# Substitutions in a minibinder against a DUF2147 protein

The target is a DUF2147 domain-containing protein from Francisellaceae.

Target sequence: MMKKILSIFSVVVLISFSYASSDKLAATGYWLQKDKDTNTNVSVIHAYNNDDGNLNAEVFVPLSNVDDGKVHEPIIYCENCGKGDAYGHKYDYSSGKEKYQGLEFVWDVKKSSKDKATDKGPVYEKGSVLNPHDGKYYHVKAQTIDSGKKVYVRAFWGMFGKDEYWERISKSEAKKIRKKCGLTKDNVYPYEDKDGKVNNPKLFKECSTRDFIKDPI

Starting binder sequence: SEKKFLEDLKEIAKKNGFDSWLFFLSKGFTPSKEDLEEFYEKYFSDEDNPFSEELRELIKKYLSE

Co-folded model of the target and the binder:
Amino acid sequence: MMKKILSIFSVVVLISFSYASSDKLAATGYWLQKDKDTNTNVSVIHAYNNDDGNLNAEVFVPLSNVDDGKVHEPIIYCENCGKGDAYGHKYDYSSGKEKYQGLEFVWDVKKSSKDKATDKGPVYEKGSVLNPHDGKYYHVKAQTIDSGKKVYVRAFWGMFGKDEYWERISKSEAKKIRKKCGLTKDNVYPYEDKDGKVNNPKLFKECSTRDFIKDPI
Amino acid sequence: SEKKFLEDLKEIAKKNGFDSWLFFLSKGFTPSKEDLEEFYEKYFSDEDNPFSEELRELIKKYLSE
Repeated sequence: MMKKILSIFSVVVLISFSYASSDKLAATGYWLQKDKDTNTNVSVIHAYNNDDGNLNAEVFVPLSNVDDGKVHEPIIYCENCGKGDAYGHKYDYSSGKEKYQGLEFVWDVKKSSKDKATDKGPVYEKGSVLNPHDGKYYHVKAQTIDSGKKVYVRAFWGMFGKDEYWERISKSEAKKIRKKCGLTKDNVYPYEDKDGKVNNPKLFKECSTRDFIKDPI
Repeated sequence: SEKKFLEDLKEIAKKNGFDSWLFFLSKGFTPSKEDLEEFYEKYFSDEDNPFSEELRELIKKYLSE
């Protein structure tokens, strides 16, 4: 009786954590990518399930371009994306006219059952990621951590990789950020004129440096 | 330490002409212990691997830390 009650109670606790935490531990949703060295917002990433149930992701709104430690305005077009076969995922952005805003750049990251921790989501692995700035692609793995507040992401080739930690934001906040900071109908950002020249540097500074976690829009 | 490991790894890569390793290290791409474990099992369980004993010992030491 008592051992069965403890097992039932343990199962109820695990089920409660799974059901209450599984949406919060999901890798899908909206993630703020920041550059650690410059402490700037790089982009909002939208992760979602593809038709096979694997994880894909798009650039929901680009906020800055950090190159060689220098912070620049986001790029409009994926001029350097090219075309390729990223570990079985064929892509062709070689026109150089695909917009960064809305660009799918992570493909087919497959859920694994390796990790059973209650503060972390399932491990996703054996996917592909394209760096849209230089057209190079890598393997990728990811896992939601910190009770759903962050996602660990590693882009890698062989034993060499780069670890990133992105912070969860709500869909509502992501949409507000895109409305304020994202590419407009005129194919420019709100801080640029039609020739792509910065005409509102205060707005660019806000979009690239605002702490959207602690000071949402 | 990871810093000492990376310094020693760079020297091995230079000695052996592993230009792709030097490229990745210069861009801040580094080995994780998990990926090093996979690399070690893949290449150093086999007598006929292309890597040096110096590299094997470096990785083994680092994984034991």

All structures and binding outcomes here are computational estimates, and none has been measured.

## Helix 2 and the loop that follows it

Trial 1 makes S20→K/W21→Q in the binder's second helix, and the predicted change in binding is a large decrease from the starting design, our first incumbent. W21 rests against target M159 and F160, while S20 has no steady contact. The variant cannot be placed on the target with confidence. A likely reason is that polar glutamine covers those two hydrophobic side chains poorly compared with a broad indole ring.

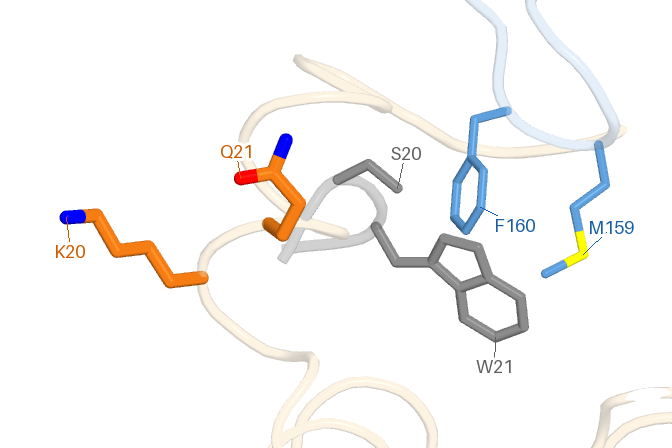
S20→K/W21→Q laid onto the incumbent's pose near target M159 and F160, with old side chains gray, new ones orange and target residues blue. The close-ups each come from a single predicted structure, whose polar contacts are dashed; only those that persist from model to model count as bonds in the text.

If trial 2's F29→Y/T30→I is tested, it should come out behind the incumbent. In the binder's loop, F29 nestles against target Y138, F160, G161 and K162, while T30 makes backbone hydrogen bonds with target R154 and G161. No reliable pose emerges for the variant. The added hydroxyl might crowd the ring's site, or isoleucine might disturb the loop, but the pair cannot be separated here.

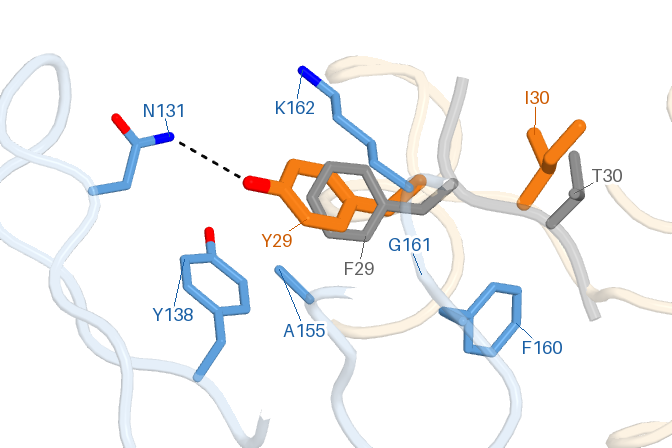
F29→Y/T30→I with target residues including Y138, F160, G161 and K162.

With F29→Y/T30→W, the binder of trial 3 should bind far less tightly than the incumbent. The same ring packing and backbone hydrogen bonds are at stake, and the binding mode is again uncertain. Only position 30 differs from the previous variant, which suggests that bulky tryptophan is harder to accommodate than isoleucine in this setting.

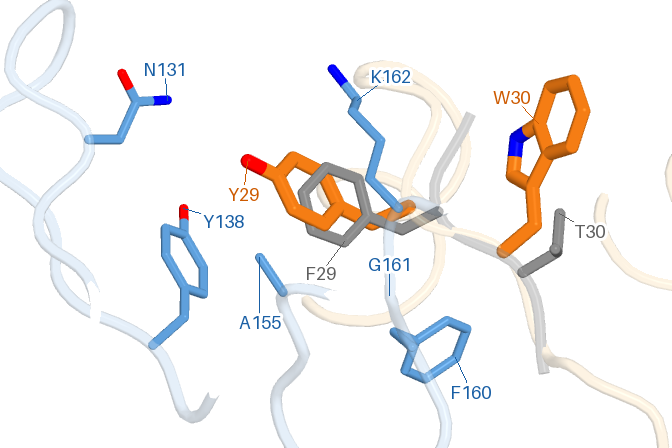
F29→Y/T30→W with target residues including Y138, F160, G161 and K162.

## The surface around target M159 and F160

Trial 4 moves to helix 3 with L36→Y/F39→V, which honestly looks like a big step backward in the prediction. Binder F39 leans on target M159, which L36 only grazes. The variant has no dependable pose. Valine may be too short to reach the methionine, and it is a poor helix former, while the larger tyrosine could add crowding.

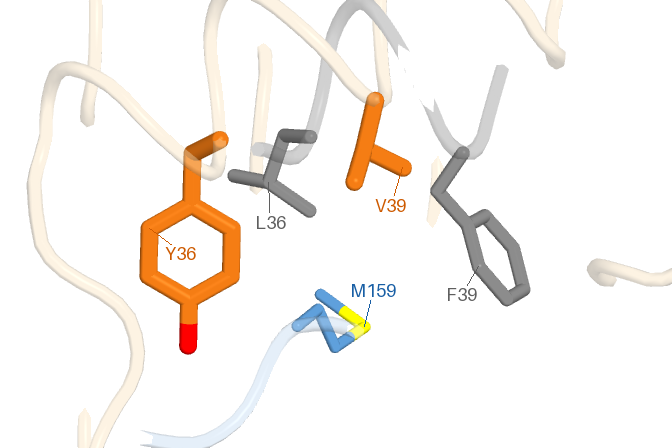
L36→Y/F39→V beside target M159.

For F23→D/F24→V/L25→F in trial 5, computed binding drops sharply. In the incumbent's helix 2, F23 lies against target K136, F24 against Y138, W157 and F160, and L25 against F160. The new contacts cannot be read with confidence. Removing two rings probably strips away hydrophobic contact that a ring at position 25 cannot restore, though no single substitution can be blamed.

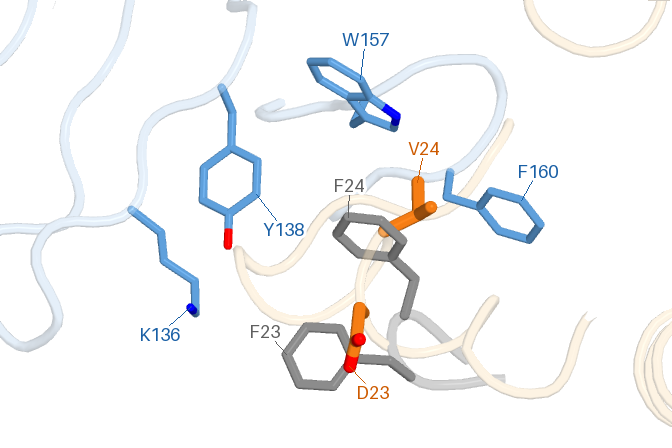
F23→D and F24→V laid onto the incumbent's pose, with target K136, Y138, W157 and F160.

Put to the test, trial 6's W21→M/F23→D/Y62→R should finish far behind the incumbent. It removes the binder's indole from target M159 and F160 and its phenyl ring from target K136, while Y62, in helix 4, has no steady contact to lose. Methionine is still hydrophobic, and aspartate could in principle pair with lysine, yet no convincing complex results. The lost aromatic surface is the likeliest cause.

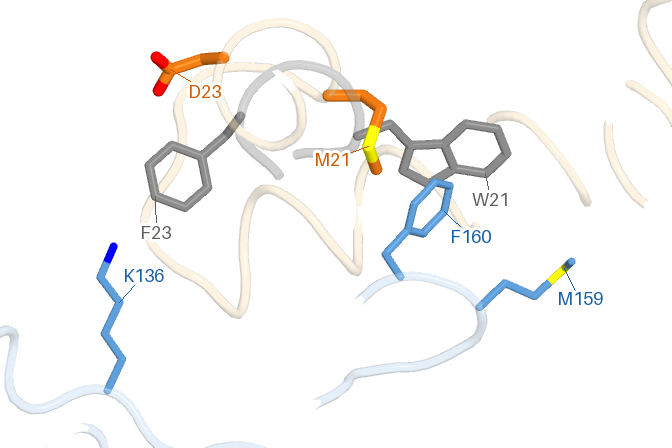
W21→M and F23→D with target K136, M159 and F160.

The binder with F29→S/P31→E, trial 7, is expected to hold the target much more weakly than the incumbent does. Serine gives up the ring at position 29, and glutamate replaces a proline that sits against target M159 and F160. The variant's placement is unresolved. Plausibly the loop loses both its nonpolar contact and the stiffness that proline provides.

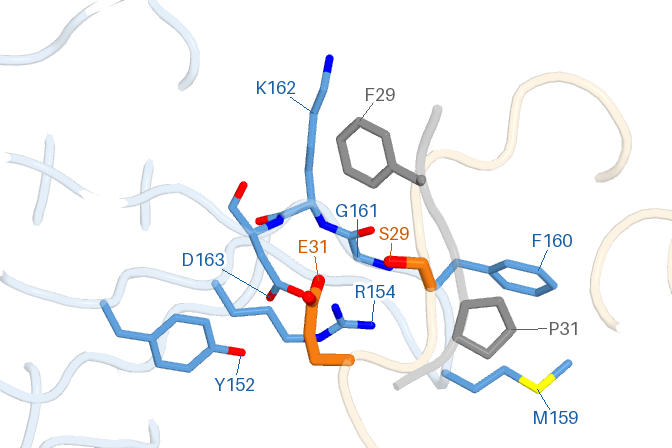
F29→S/P31→E laid onto the incumbent's pose, with target residues including R154, M159, F160 and K162.

Trial 8 combines F23→Y/L25→F/F29→E, and frankly the modelled result is a major setback. Binder F23 touches target K136, and both L25 and F29 touch target F160, but the variant yields no trustworthy pose. Putting a carboxylate into the closely packed site of F29 is the most drastic change chemically, although a larger residue at position 25 could also interfere.

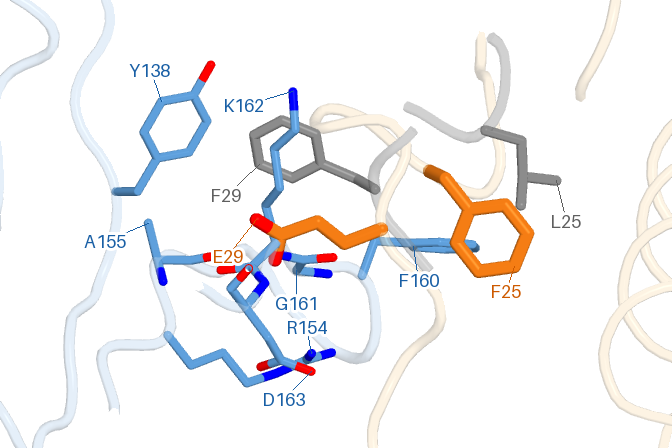
L25→F and F29→E laid onto the incumbent's pose, with target residues including Y138, F160 and K162.

## Around target W157, R154 and K141

Trial 9 makes S20→K/P50→K, and the predicted change in binding is an increase. Where serine had no steady partner, binder K20 now lies against target W157. A long lysine suits an indole, offering a hydrocarbon stem and a positive charge that aromatic faces attract. Loop position 50 has no steady contact before or after, so K20 is the likelier contributor, though it is not isolated. The result also points to W21→Q as the problem in trial 1. Both lysines are carried forward.

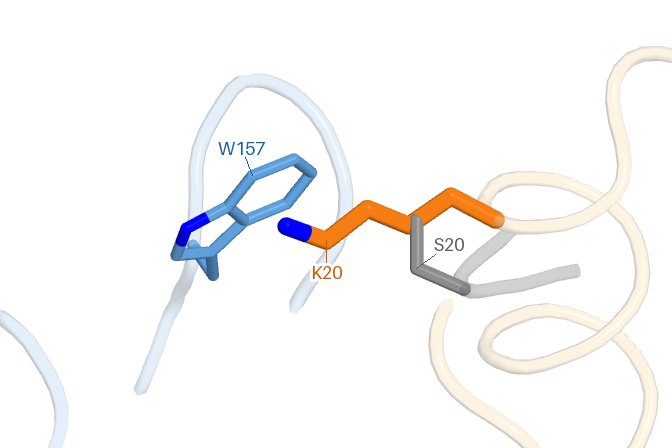
S20→K beside target W157.

If S32→N, trial 10, is tested, it should come out ahead of the new incumbent. Binder S32 only brushes target R154 and M159, whereas N32 settles against R154. The longer polar side chain probably fills the space beside the arginine better. Because this substitution comes alone, the gain belongs to it, and it is kept.

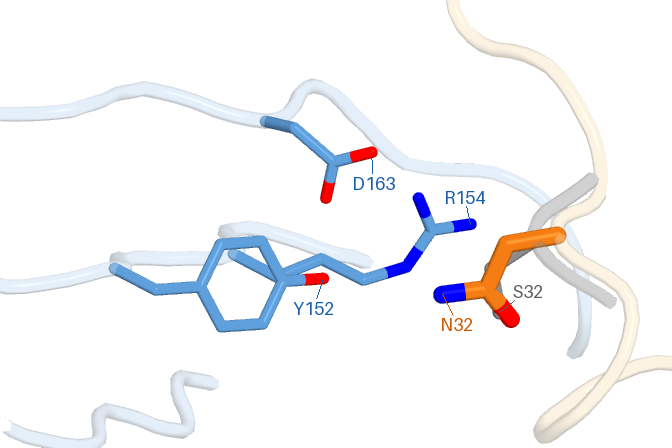
S32→N with target Y152, R154 and D163.

With D35→W in trial 11, the binder should bind far less tightly than the incumbent. From helix 3, D35 forms salt bridges with target K141 and R154 and also touches M159. With tryptophan there, the complex is no longer confidently predicted. A bulky neutral ring cannot balance two positive charges, so the lost salt bridges, perhaps along with crowding, would account for the drop.

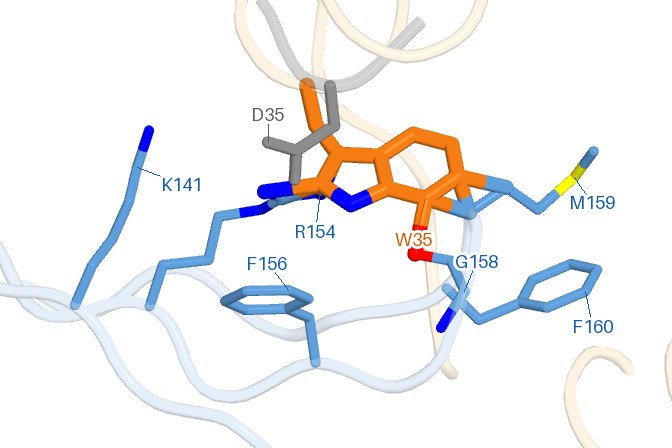
D35→W with target residues including K141, R154 and M159.

Trial 12 brings E11→K/T30→Y, which in the prediction looks like an improvement. Binder position 11, in helix 1, has no steady target contact with either residue. Y30 keeps the backbone hydrogen bonds that threonine made with target R154 and G161, so the contacts do not explain the gain. They do show that these bonds can survive a change of side chain. Both substitutions join the incumbent.

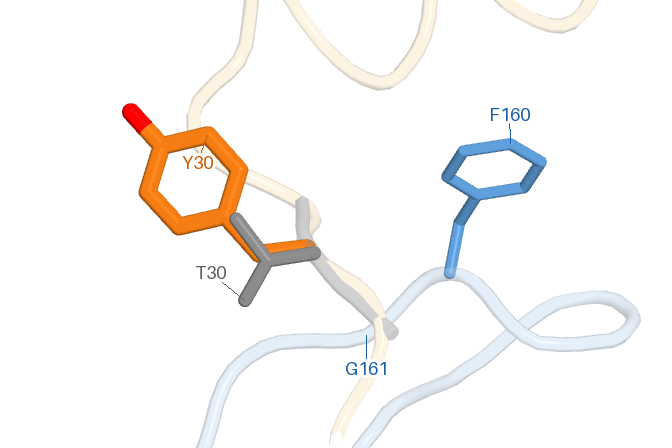
T30→Y with target F160 and G161.

## Helix 2 and the loop on either side of target F160

For W21→E/F29→Y in trial 13, computed binding falls steeply. Both original binder rings touch target F160, with W21 also covering M159, and the variant finds no clear pose. Replacing the indole with a charge beside hydrophobic residues is probably more disruptive than adding a hydroxyl at position 29, but this trial alone cannot divide the blame.

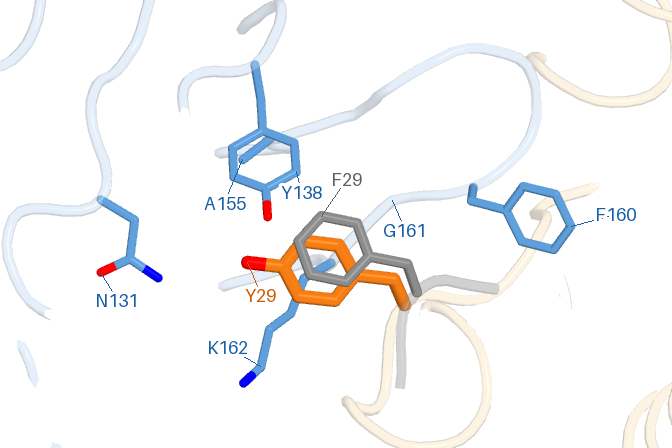
F29→Y with target residues including Y138, A155, F160 and K162.

In a test, trial 14's F24→L/F29→Y/Y62→R should finish ahead of the incumbent. Binder L24 keeps contact with target W157 and F160 but lets go of Y138. Y29 retains all the partners of phenylalanine and adds target A155. Position 62 still has no steady contact, and binder L9 regains the contact with target F160 that it had in the starting design. All three substitutions are carried forward.

Why did F29→Y fare badly in trials 2, 3 and 13? Those variants all kept F24, which shares target Y138 and F160 with position 29, so the smaller leucine may make room for tyrosine. That remains an inference, since each of them also carried another substitution that could explain its loss.

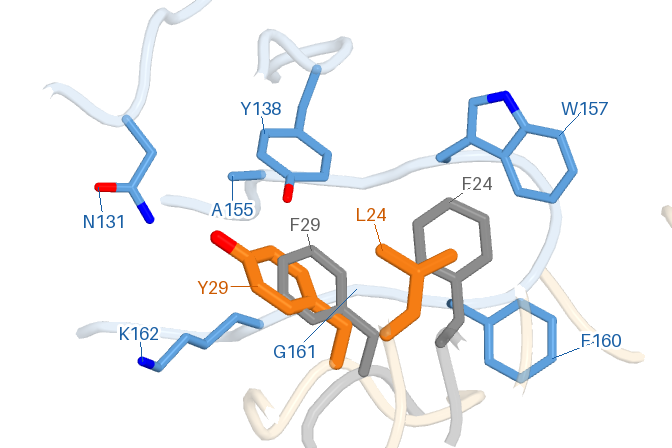
F24→L and F29→Y with target residues including Y138, A155, W157 and F160.

The binder with W21→E/I59→V, trial 15, is expected to bind much more weakly than the incumbent. Here the new contacts can be read: E21 still touches target F160 but loses M159. Binder position 59, in helix 4, has no steady target contact either way, although valine could alter the binder's own packing. Together with the earlier glutamine, methionine and glutamate variants, this suggests that position 21 needs a large ring spanning both target residues.

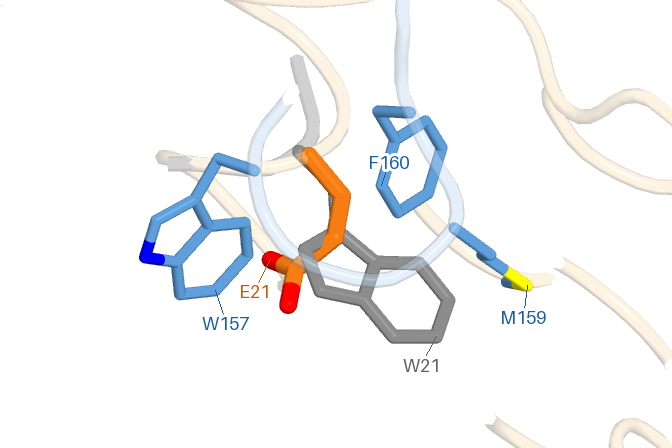
W21→E with target W157, M159 and F160.

Trial 16 makes P31→D/N32→E, and honestly the modelled variant looks like a long step backward. In the incumbent, P31 sits against target M159 and F160, and N32 against R154. Acidic residues might seem good partners for that arginine, but the variant cannot be positioned reliably. As in trial 7, trading proline for a charge next to hydrophobic residues is the probable cost.

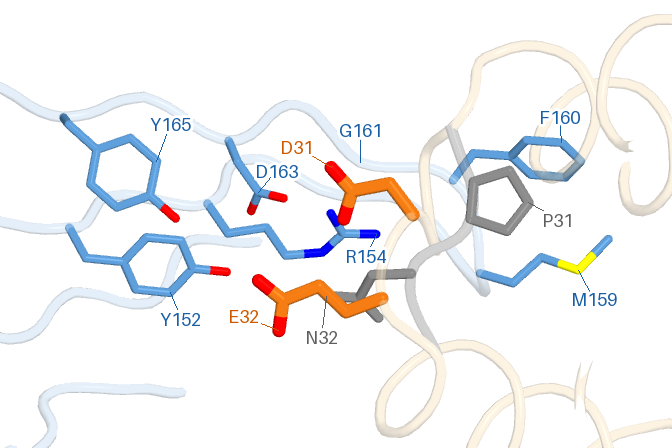
P31→D/N32→E laid onto the incumbent's pose, with target residues including R154, M159 and F160.

## The whole interface

The best design overall comes from trial 14 and carries E11→K/S20→K/F24→L/F29→Y/T30→Y/S32→N/P50→K/Y62→R. It is predicted to bind far better than the starting design, and its interface is modelled with confidence.

Final binder sequence: SEKKFLEDLKKIAKKNGFDKWLFLLSKGYYPNKEDLEEFYEKYFSDEDNKFSEELRELIKKRLSE

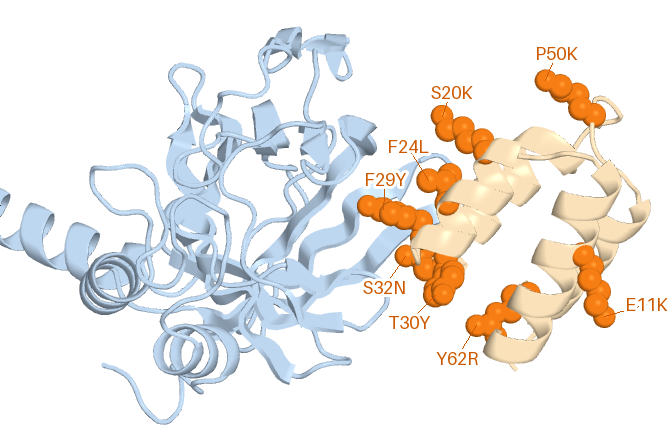
The final complex, with the target pale blue, the binder pale orange and the side chains that differ from the start as orange spheres.

The predictions favor a binder that surrounds target M159 and F160 with hydrophobic side chains: tryptophan at 21, leucines at 9, 24 and 25, proline at 31, and aromatic rings at 29 and 39. Tyrosine at 29 is favored only in the variant that also brings L24 and R62. Nearby, binder F23 lies against target K136, and K20 against target W157.

On the polar side, they favor keeping binder D35 paired with target K141 and R154, and placing asparagine at 32 against R154. Binder E34, never varied, adds a salt bridge to K141, and position 30 holds the loop to the target through its backbone, with either threonine or tyrosine. The substitutions at 11, 50 and 62 make no steady contact and were never tried alone, so their value is unknown.

The predictions disfavor variants that put charged or small polar residues at binder positions 21, 29 or 31, remove the ring at 23, shrink 24 or 39 to valine, enlarge 25 to phenylalanine, or replace D35 with tryptophan. Apart from D35→W, these warnings come from combined substitutions, so they apply most firmly to the combinations tried.